Biochemist: The target is a Gar1-like small nucleolar RNP protein from Methanosarcinales: MKRLGTVVQVVAQQGLLVRGDNIKPDTSLRDLPRINSVVVDKSVKRIGKVNGVIGPVKSPYITIKVFGDVSGPELKKYLNEKVYVK

The starting nanobody, numbered sequentially, is: QVQLVESGGGLVQAGGSLRLSCAASERISNFAFMGWFRQAPGKEREFVAAIIIRYDFTDYADSVKGRFTISRDNNKNTISLQMNSLKPEDTAVYYCAASKSPYTRWQYDTLAHWGQGTQVTVSS

This is the structural model for those sequences.
């Protein structure tokens, strides 16, 4: 599993915003997290899918669309937690 | 075609405040990103502040943190920049910019939509 970064925002009905601490400024577009890649927690529990990469080259954010079966309270537990792609 | 129109620029004394507005030709929710950039004479355009629209998250350049606040009004299809404690170094043309792309790394050359800019001049 490859680390995406740390969750900095939880938004009901939208998902998670992740600070991409594993994306270097020289990362090519091809090597960015790909849309629809499955996002998991440290226990390999499925959370959602990558929806995009937005922000400055030096400090990009990864947007995550959460699966419908992840409740709001469950989602809030991810704040400040690390998330990964399989 | 997306149109962005800035307003609220002007001349202000150091320590003063201004509020800039940017009106979009369509709903704010259609964008992934909206934000403010500025360019002083003889300098490169630089990032000031942004909203990641669908994630309700704001980010700021270090030089303006604590002094500037970006906000949005979905009913008016606008974003605003409240600029407090203005310094002569804040003198620049301020541009509104936006993108619909899920891959938006906001270097100046990759943003799809730009306003015409509004002049802010801060006198000592």
């Amino acid at each position: 599993m490859k680390r995406l970064g740390t969750v900095v925002q939880v938004v009901a009905q939208q998902g998670l915003l992740v600070r991409g601490d594993n994306i270097k400024p020289d990362t090519s577009l091809r090597d960015l997290p790909r849309i629809n890649s499955v996002v998991v927690d440290k226990s390999v529990k499925r959370i959602g899918k990558v929806n995009g990469v937005i922000g400055p080259v030096k400090s990009p954010y990864i947007t995550i669309k959460v699966f419908g079966d992840v409740s709001g309270p469950e989602l809030k537990k991810y704040l400040n937690e690390k998330v990964y792609v399989k | 075609q997306v149109q962005l129109v800035e307003s609220g620029g002007g001349l202000v004394q150091a320590g003063g405040s201004l509020r800039l507005s940017c009106a979009a030709s369509e709903r704010i929710s259609n964008f992934a990103f909206m934000g403010w950039f500025r360019q002083a004479p003889g300098k490169e355009r630089e990032f000031v502040a942004a909203i990641i629209i669908r994630y309700d998250f704001t980010d700021y350049a270090d030089s303006v943190k604590g002094r500037f606040t970006i906000s949005r009004d979905n009913n008016k299809n606008t974003i605003s920049l409240q600029m407090n404690s203005l310094k002569p170094e804040d003198t620049a043309v301020y541009y509104c910019a936006a993108s619909k792309s899920p891959y938006t790394r906001w270097q100046y050359d990759t943003l799809a939509h730009w306003g015409q800019g509004t002049q802010v001049t801060v006198s000592s």

Structural biologist: All structures and outcomes here are computed by a structural model and remain unverified by measurement.

Biochemist: Is changing the binder's tyrosine 55 to isoleucine, in CDR2, favourable?

Structural biologist: It is predicted to be neutral, so the starting design remains the current lead. Tyr55 lies against the target's Val11, Gly15, Leu16, Leu17, Thr63 and Ile64, hydrogen-bonding to Ile64's backbone. Isoleucine reaches only Gly15, Thr63 and Lys65, so the full set of tyrosine contacts seems dispensable.

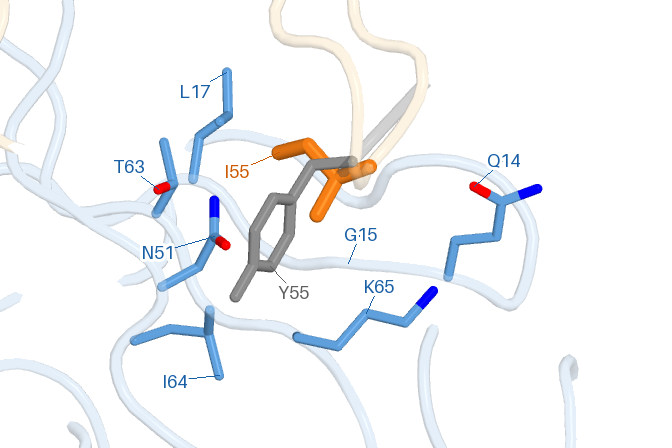
Tyrosine 55 to isoleucine near target Gly15, Thr63 and Lys65, with the old side chain gray, the new orange and target residues blue. Dashes in these pictures mark polar contacts in a single prediction; the description keeps to bonds found in a majority of the models.

Biochemist: Were the binder to carry phenylalanine 33 to alanine, in CDR1, how would it fare?

Structural biologist: Likely better, and it becomes the current lead. Both side chains only graze the target's Ile54, so the contacts don't explain the gain.

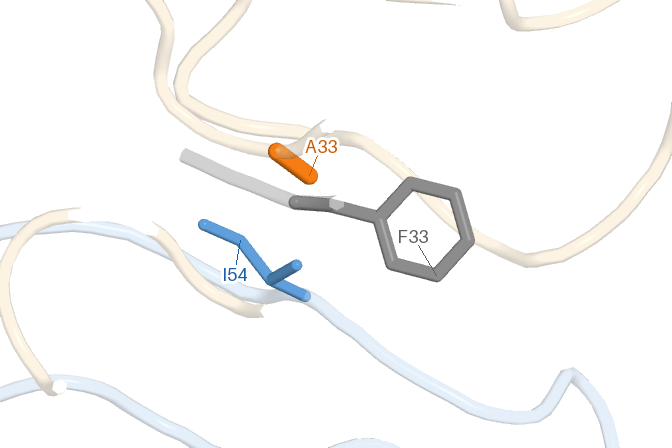
Phenylalanine 33 to alanine beside target Ile54.

Biochemist: Does threonine 104 to leucine, in CDR3, bind more poorly than the current lead?

Structural biologist: Yes, in the prediction. Either residue touches the target's Ile54 and makes backbone hydrogen bonds with Val53 and Gly55, like a paired strand. Threonine branches at its beta carbon, which favours that extended shape, and leucine may hold it less well.

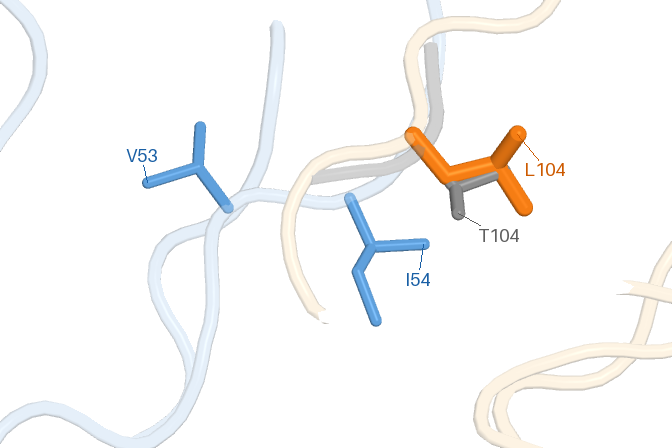
Threonine 104 to leucine beside target Val53 and Ile54.

Biochemist: Next door, is tyrosine 103 to asparagine favourable?

Structural biologist: No, it is predicted to be strongly unfavourable. Tyr103 nestles among the target's Leu29, Leu32, Ile35 and Val53 and hydrogen-bonds to the backbone of Pro33 and Ile35. Asparagine offers just a bond to Val53's backbone, probably leaving that hydrophobic patch uncovered. The binder's Tyr55 also loses hydrogen bonds.

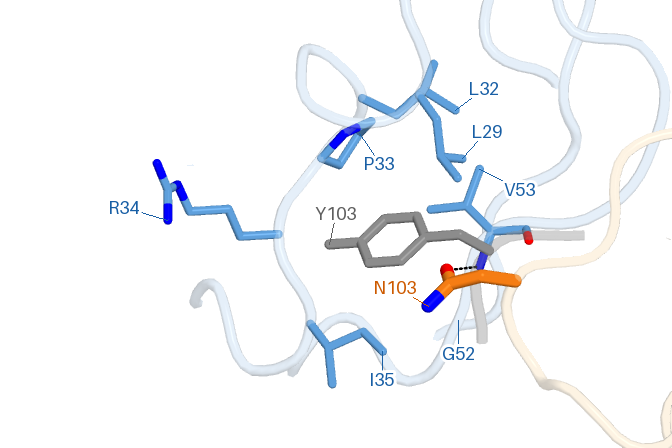
Tyrosine 103 to asparagine among target Leu29, Leu32, Ile35 and Val53.

Biochemist: How would tyrosine 103 to serine fare?

Structural biologist: Likely far worse than the current lead. Serine merely brushes the target's Ile35, Asn51 and Gly52, and the binder shifts position, suggesting that the ring acts as an anchor.

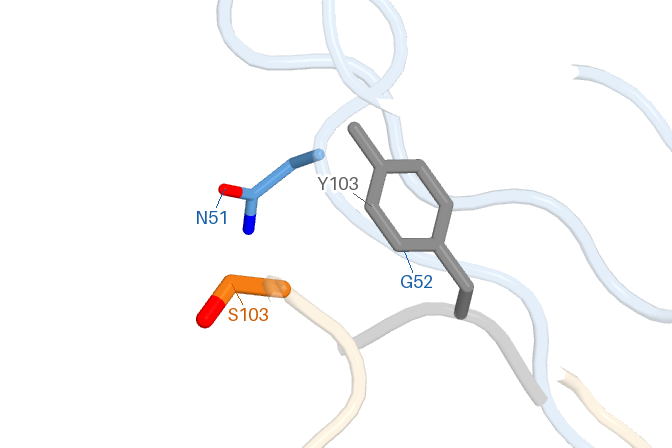
Tyrosine 103 to serine near target Asn51 and Gly52, with the old binder overlaid on the new pose.

Biochemist: Does tyrosine 55 to tryptophan weaken binding?

Structural biologist: No, predicted binding is comparable, and tyrosine stays. Tryptophan gives up hydrogen bonds to the target's Gln9, Asn51 and Ile64 but rests against Val11, Gln14, Asn51, Thr63 and Ile64. Its broader ring may compensate.

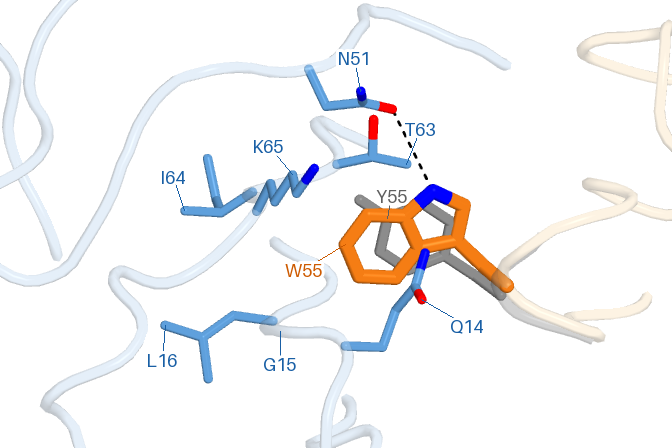
Tyrosine 55 to tryptophan near target Gln14, Asn51, Thr63 and Ile64.

Biochemist: Is tyrosine 103 to phenylalanine favourable?

Structural biologist: No, it is computed to be unfavourable. The ring still meets the target's Ile35 and Val53, and adds Gly52, but loses Leu29, Leu32 and the hydrogen bonds to Pro33 and Ile35. Tyrosine's hydroxyl probably helps seat the ring.

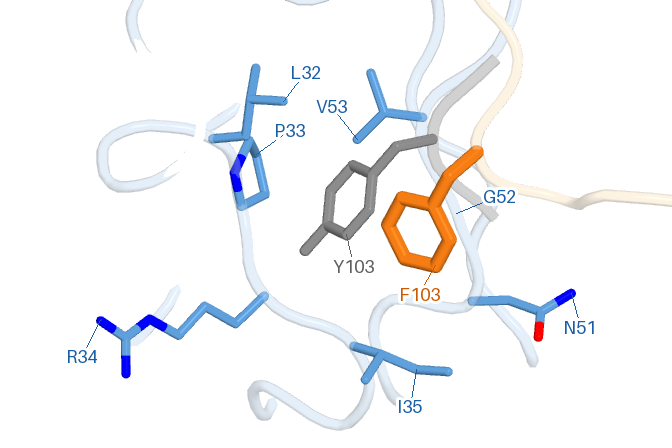
Tyrosine 103 to phenylalanine near target Pro33, Ile35 and Val53.

Biochemist: Were the binder to carry phenylalanine 57 to lysine, in CDR2, how would it compare?

Structural biologist: Likely better, making it the current lead. Lysine keeps the contacts with the target's Leu17 and Tyr61 and drops Gln9. Its hydrocarbon stem may cover those residues while its charged tip faces water, though no new contact accounts for the gain.

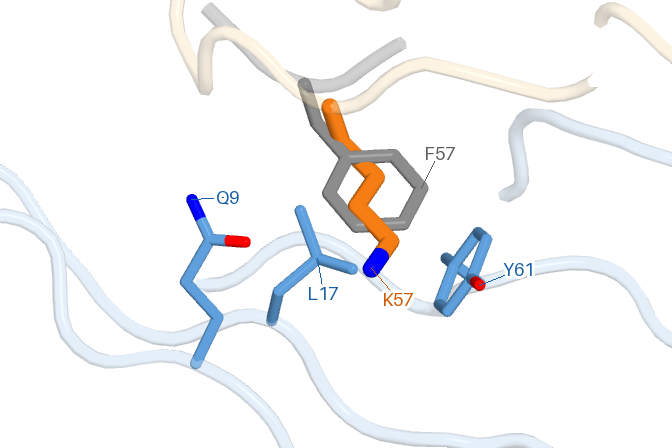
Phenylalanine 57 to lysine beside target Gln9, Leu17 and Tyr61.

Biochemist: Do tyrosine 55 to phenylalanine, proline 102 to arginine and leucine 111 to phenylalanine together weaken binding?

Structural biologist: No, predicted binding is stronger, and all three enter the current lead. Phe55 loses the bond to the target's Ile64 but gains Leu16 and a backbone hydrogen bond to Gln9. In CDR3, Arg102 keeps proline's contacts with target Ile35 and Val53 and adds Asn51, while position 111 has no lasting contact either way. The binder's Arg54 also bonds to the backbone of target Gln14. No single change can take the credit.

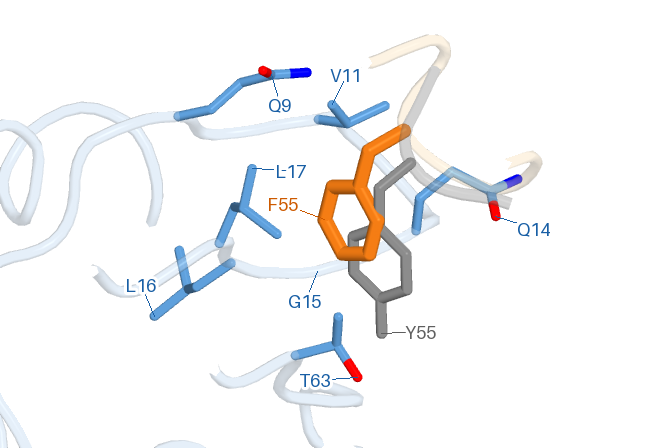
Tyrosine 55 to phenylalanine near target Gln9, Val11, Leu16 and Leu17.

Biochemist: Is alanine 32 to serine, in CDR1, favourable?

Structural biologist: It is predicted to be neutral and isn't kept. Both small residues only skim the target's Ile54, and the binder's Arg54 loses its bond to Gln14 without evident cost.

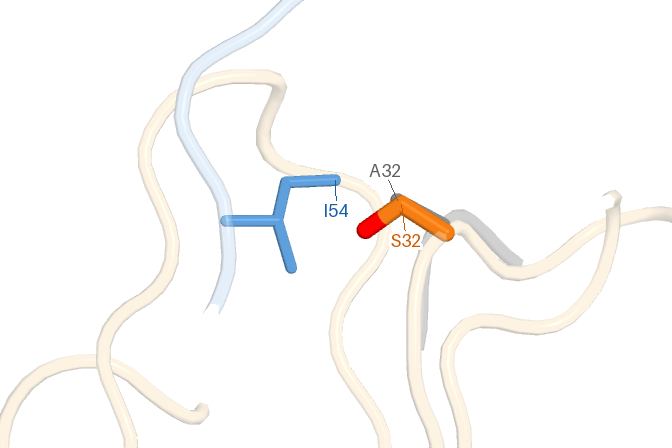
Alanine 32 to serine beside target Ile54.

Biochemist: How would arginine 105 to serine, in CDR3, fare?

Structural biologist: Likely on par, so arginine stays. Arg105 lies along the target's Val57 and Pro60 and bonds to Val57's backbone, whereas serine hardly reaches Gly55 and Val57. The long side chain apparently contributes little.

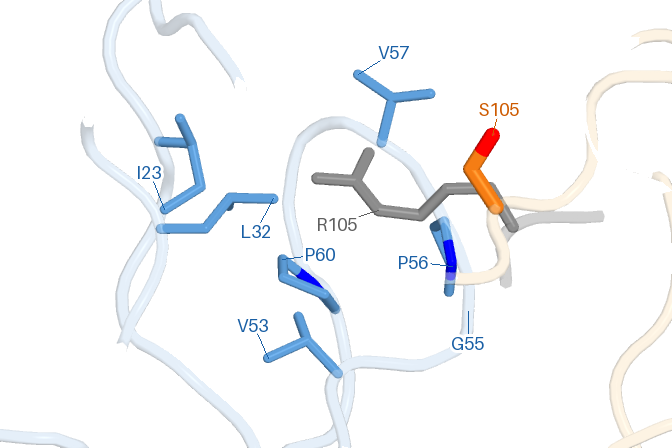
Arginine 105 to serine near target Gly55, Val57 and Pro60.

Biochemist: Does threonine 104 to valine bind more poorly?

Structural biologist: No, modelled binding is comparable, and the current lead stands. Valine preserves the backbone bonds to the target's Val53 and Gly55 and adds contact with Ile54. It shares threonine's branching, which leucine lacks, so shape seems to matter more than the hydroxyl.

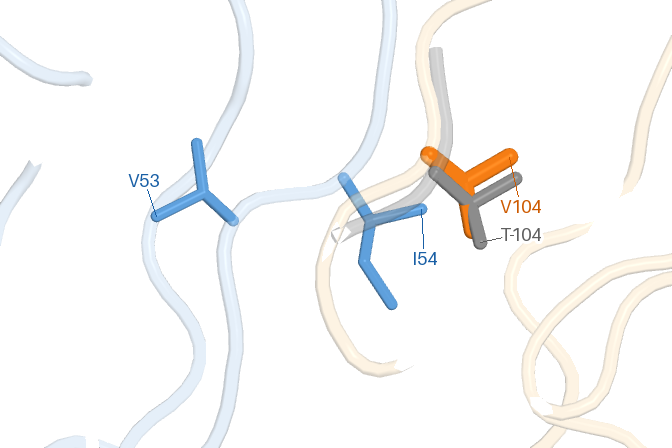
Threonine 104 to valine beside target Val53 and Ile54.

Biochemist: Are serine 101 to alanine, threonine 104 to valine and alanine 112 to glycine, all in CDR3, favourable together?

Structural biologist: They are predicted to be neutral, and none is kept. Position 101 loses a faint contact with the target's Ile54, Val104 maintains the backbone pairing, and 112 makes no persistent contact before or after.

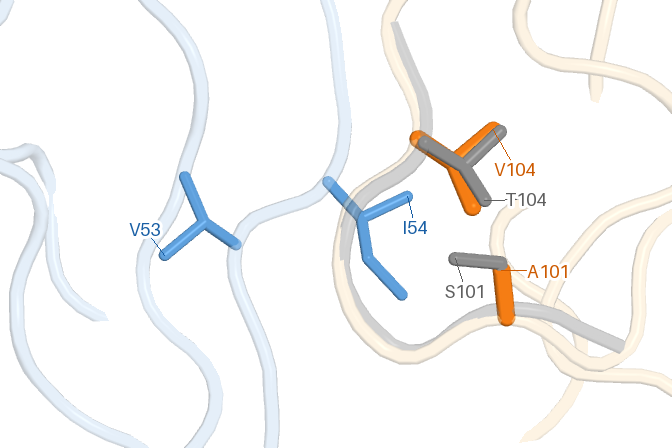
Threonine 104 to valine and serine 101 to alanine near target Val53 and Ile54.

Biochemist: How would a candidate with alanine 32 to tyrosine, phenylalanine 55 to valine and aspartate 59 to valine fare?

Structural biologist: Likely far worse. Tyr32 presses against the target's Ile54, and CDR2's Val59 touches Pro56 as aspartate does. Val55 retains Val11 and Thr63 but loses Gln9, Gly15, Leu16 and Leu17. That might hurt, but isoleucine is tolerated there in the starting design, and the three effects can't be separated.

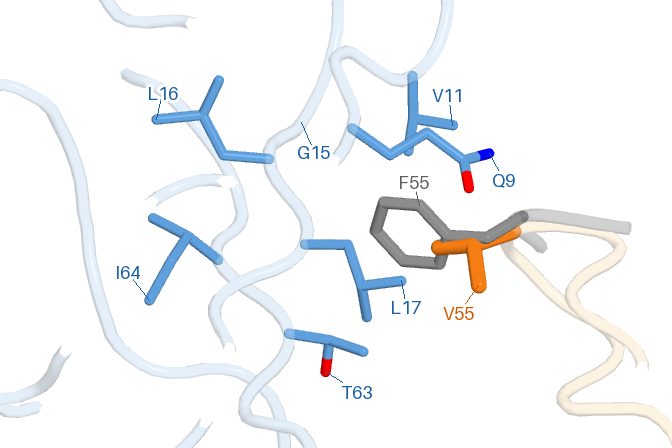
Phenylalanine 55 to valine near target Val11, Leu17 and Thr63.

Biochemist: Do phenylalanine 55 to tyrosine, arginine 102 to phenylalanine and tyrosine 103 to tryptophan together weaken binding?

Structural biologist: Yes, they are expected to. Tyr55 regains the bond to the target's Ile64, but Phe102 loses Ile35, and Trp103 loses Leu29, Leu32 and the bond to Pro33. Trp103 is a plausible cause, since its contacts match phenylalanine's there, but it isn't isolated.

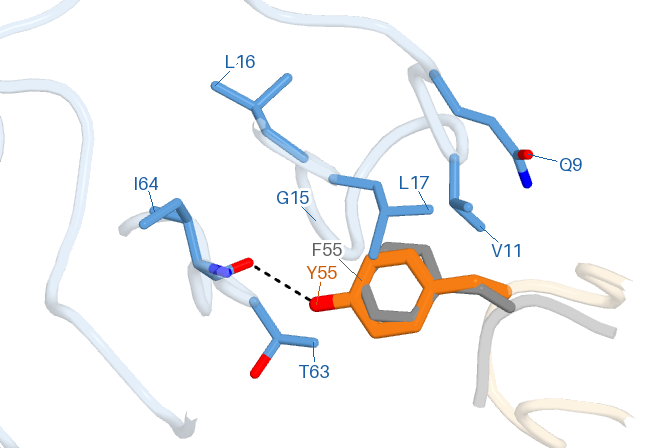
Phenylalanine 55 to tyrosine near target Val11, Leu17 and Ile64.

Biochemist: Is tyrosine 103 to lysine favourable?

Structural biologist: No, it is predicted to be unfavourable. Of tyrosine's target partners, lysine keeps only Ile35. A flexible, charged chain is probably a poor substitute for a ring among hydrophobic residues.

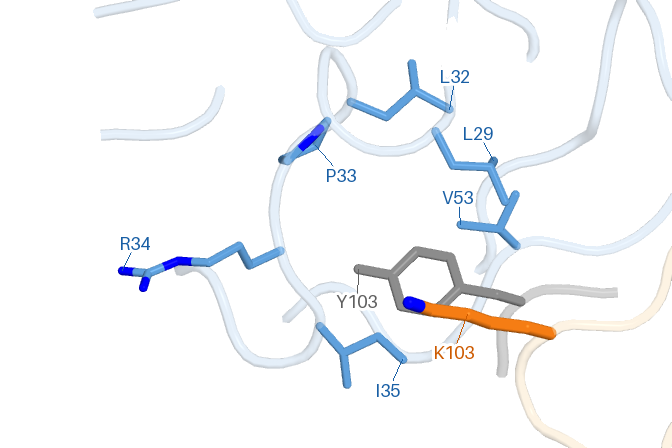
Tyrosine 103 to lysine among target Leu29, Leu32, Ile35 and Val53.

Biochemist: Which design is best overall?

Structural biologist: The one carrying Ala33, Phe55, Lys57, Arg102 and Phe111, predicted to bind far better than the start, with a confidently modelled interface: QVQLVESGGGLVQAGGSLRLSCAASERISNFAAMGWFRQAPGKEREFVAAIIIRFDKTDYADSVKGRFTISRDNNKNTISLQMNSLKPEDTAVYYCAASKSRYTRWQYDTFAHWGQGTQVTVSS

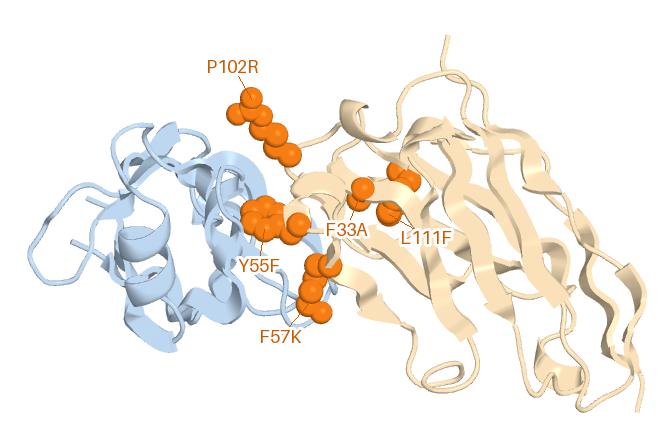
The final complex, with the target pale blue, the binder pale orange and side chains that differ from the start as orange spheres.

Biochemist: What does this target want from a binder?

Structural biologist: The predictions favour a CDR3 whose residues 102, 104 and 106 pair through their backbones with the target's Val53 and Gly55, with Trp106 covering Ile54 and Pro56. They favour tyrosine at 103, combining hydrophobic contact with a bond to the target's backbone, and threonine or valine at 104. In CDR2, position 55 accepts several sizeable hydrophobic side chains near target Val11 and Thr63, and lysine outdoes phenylalanine at 57. Alanine is preferred to phenylalanine at 33, while 105 tolerates serine. They argue against leucine at 104, against combining Tyr32, Val55 and Val59, and against replacing Tyr103, especially with a small polar residue.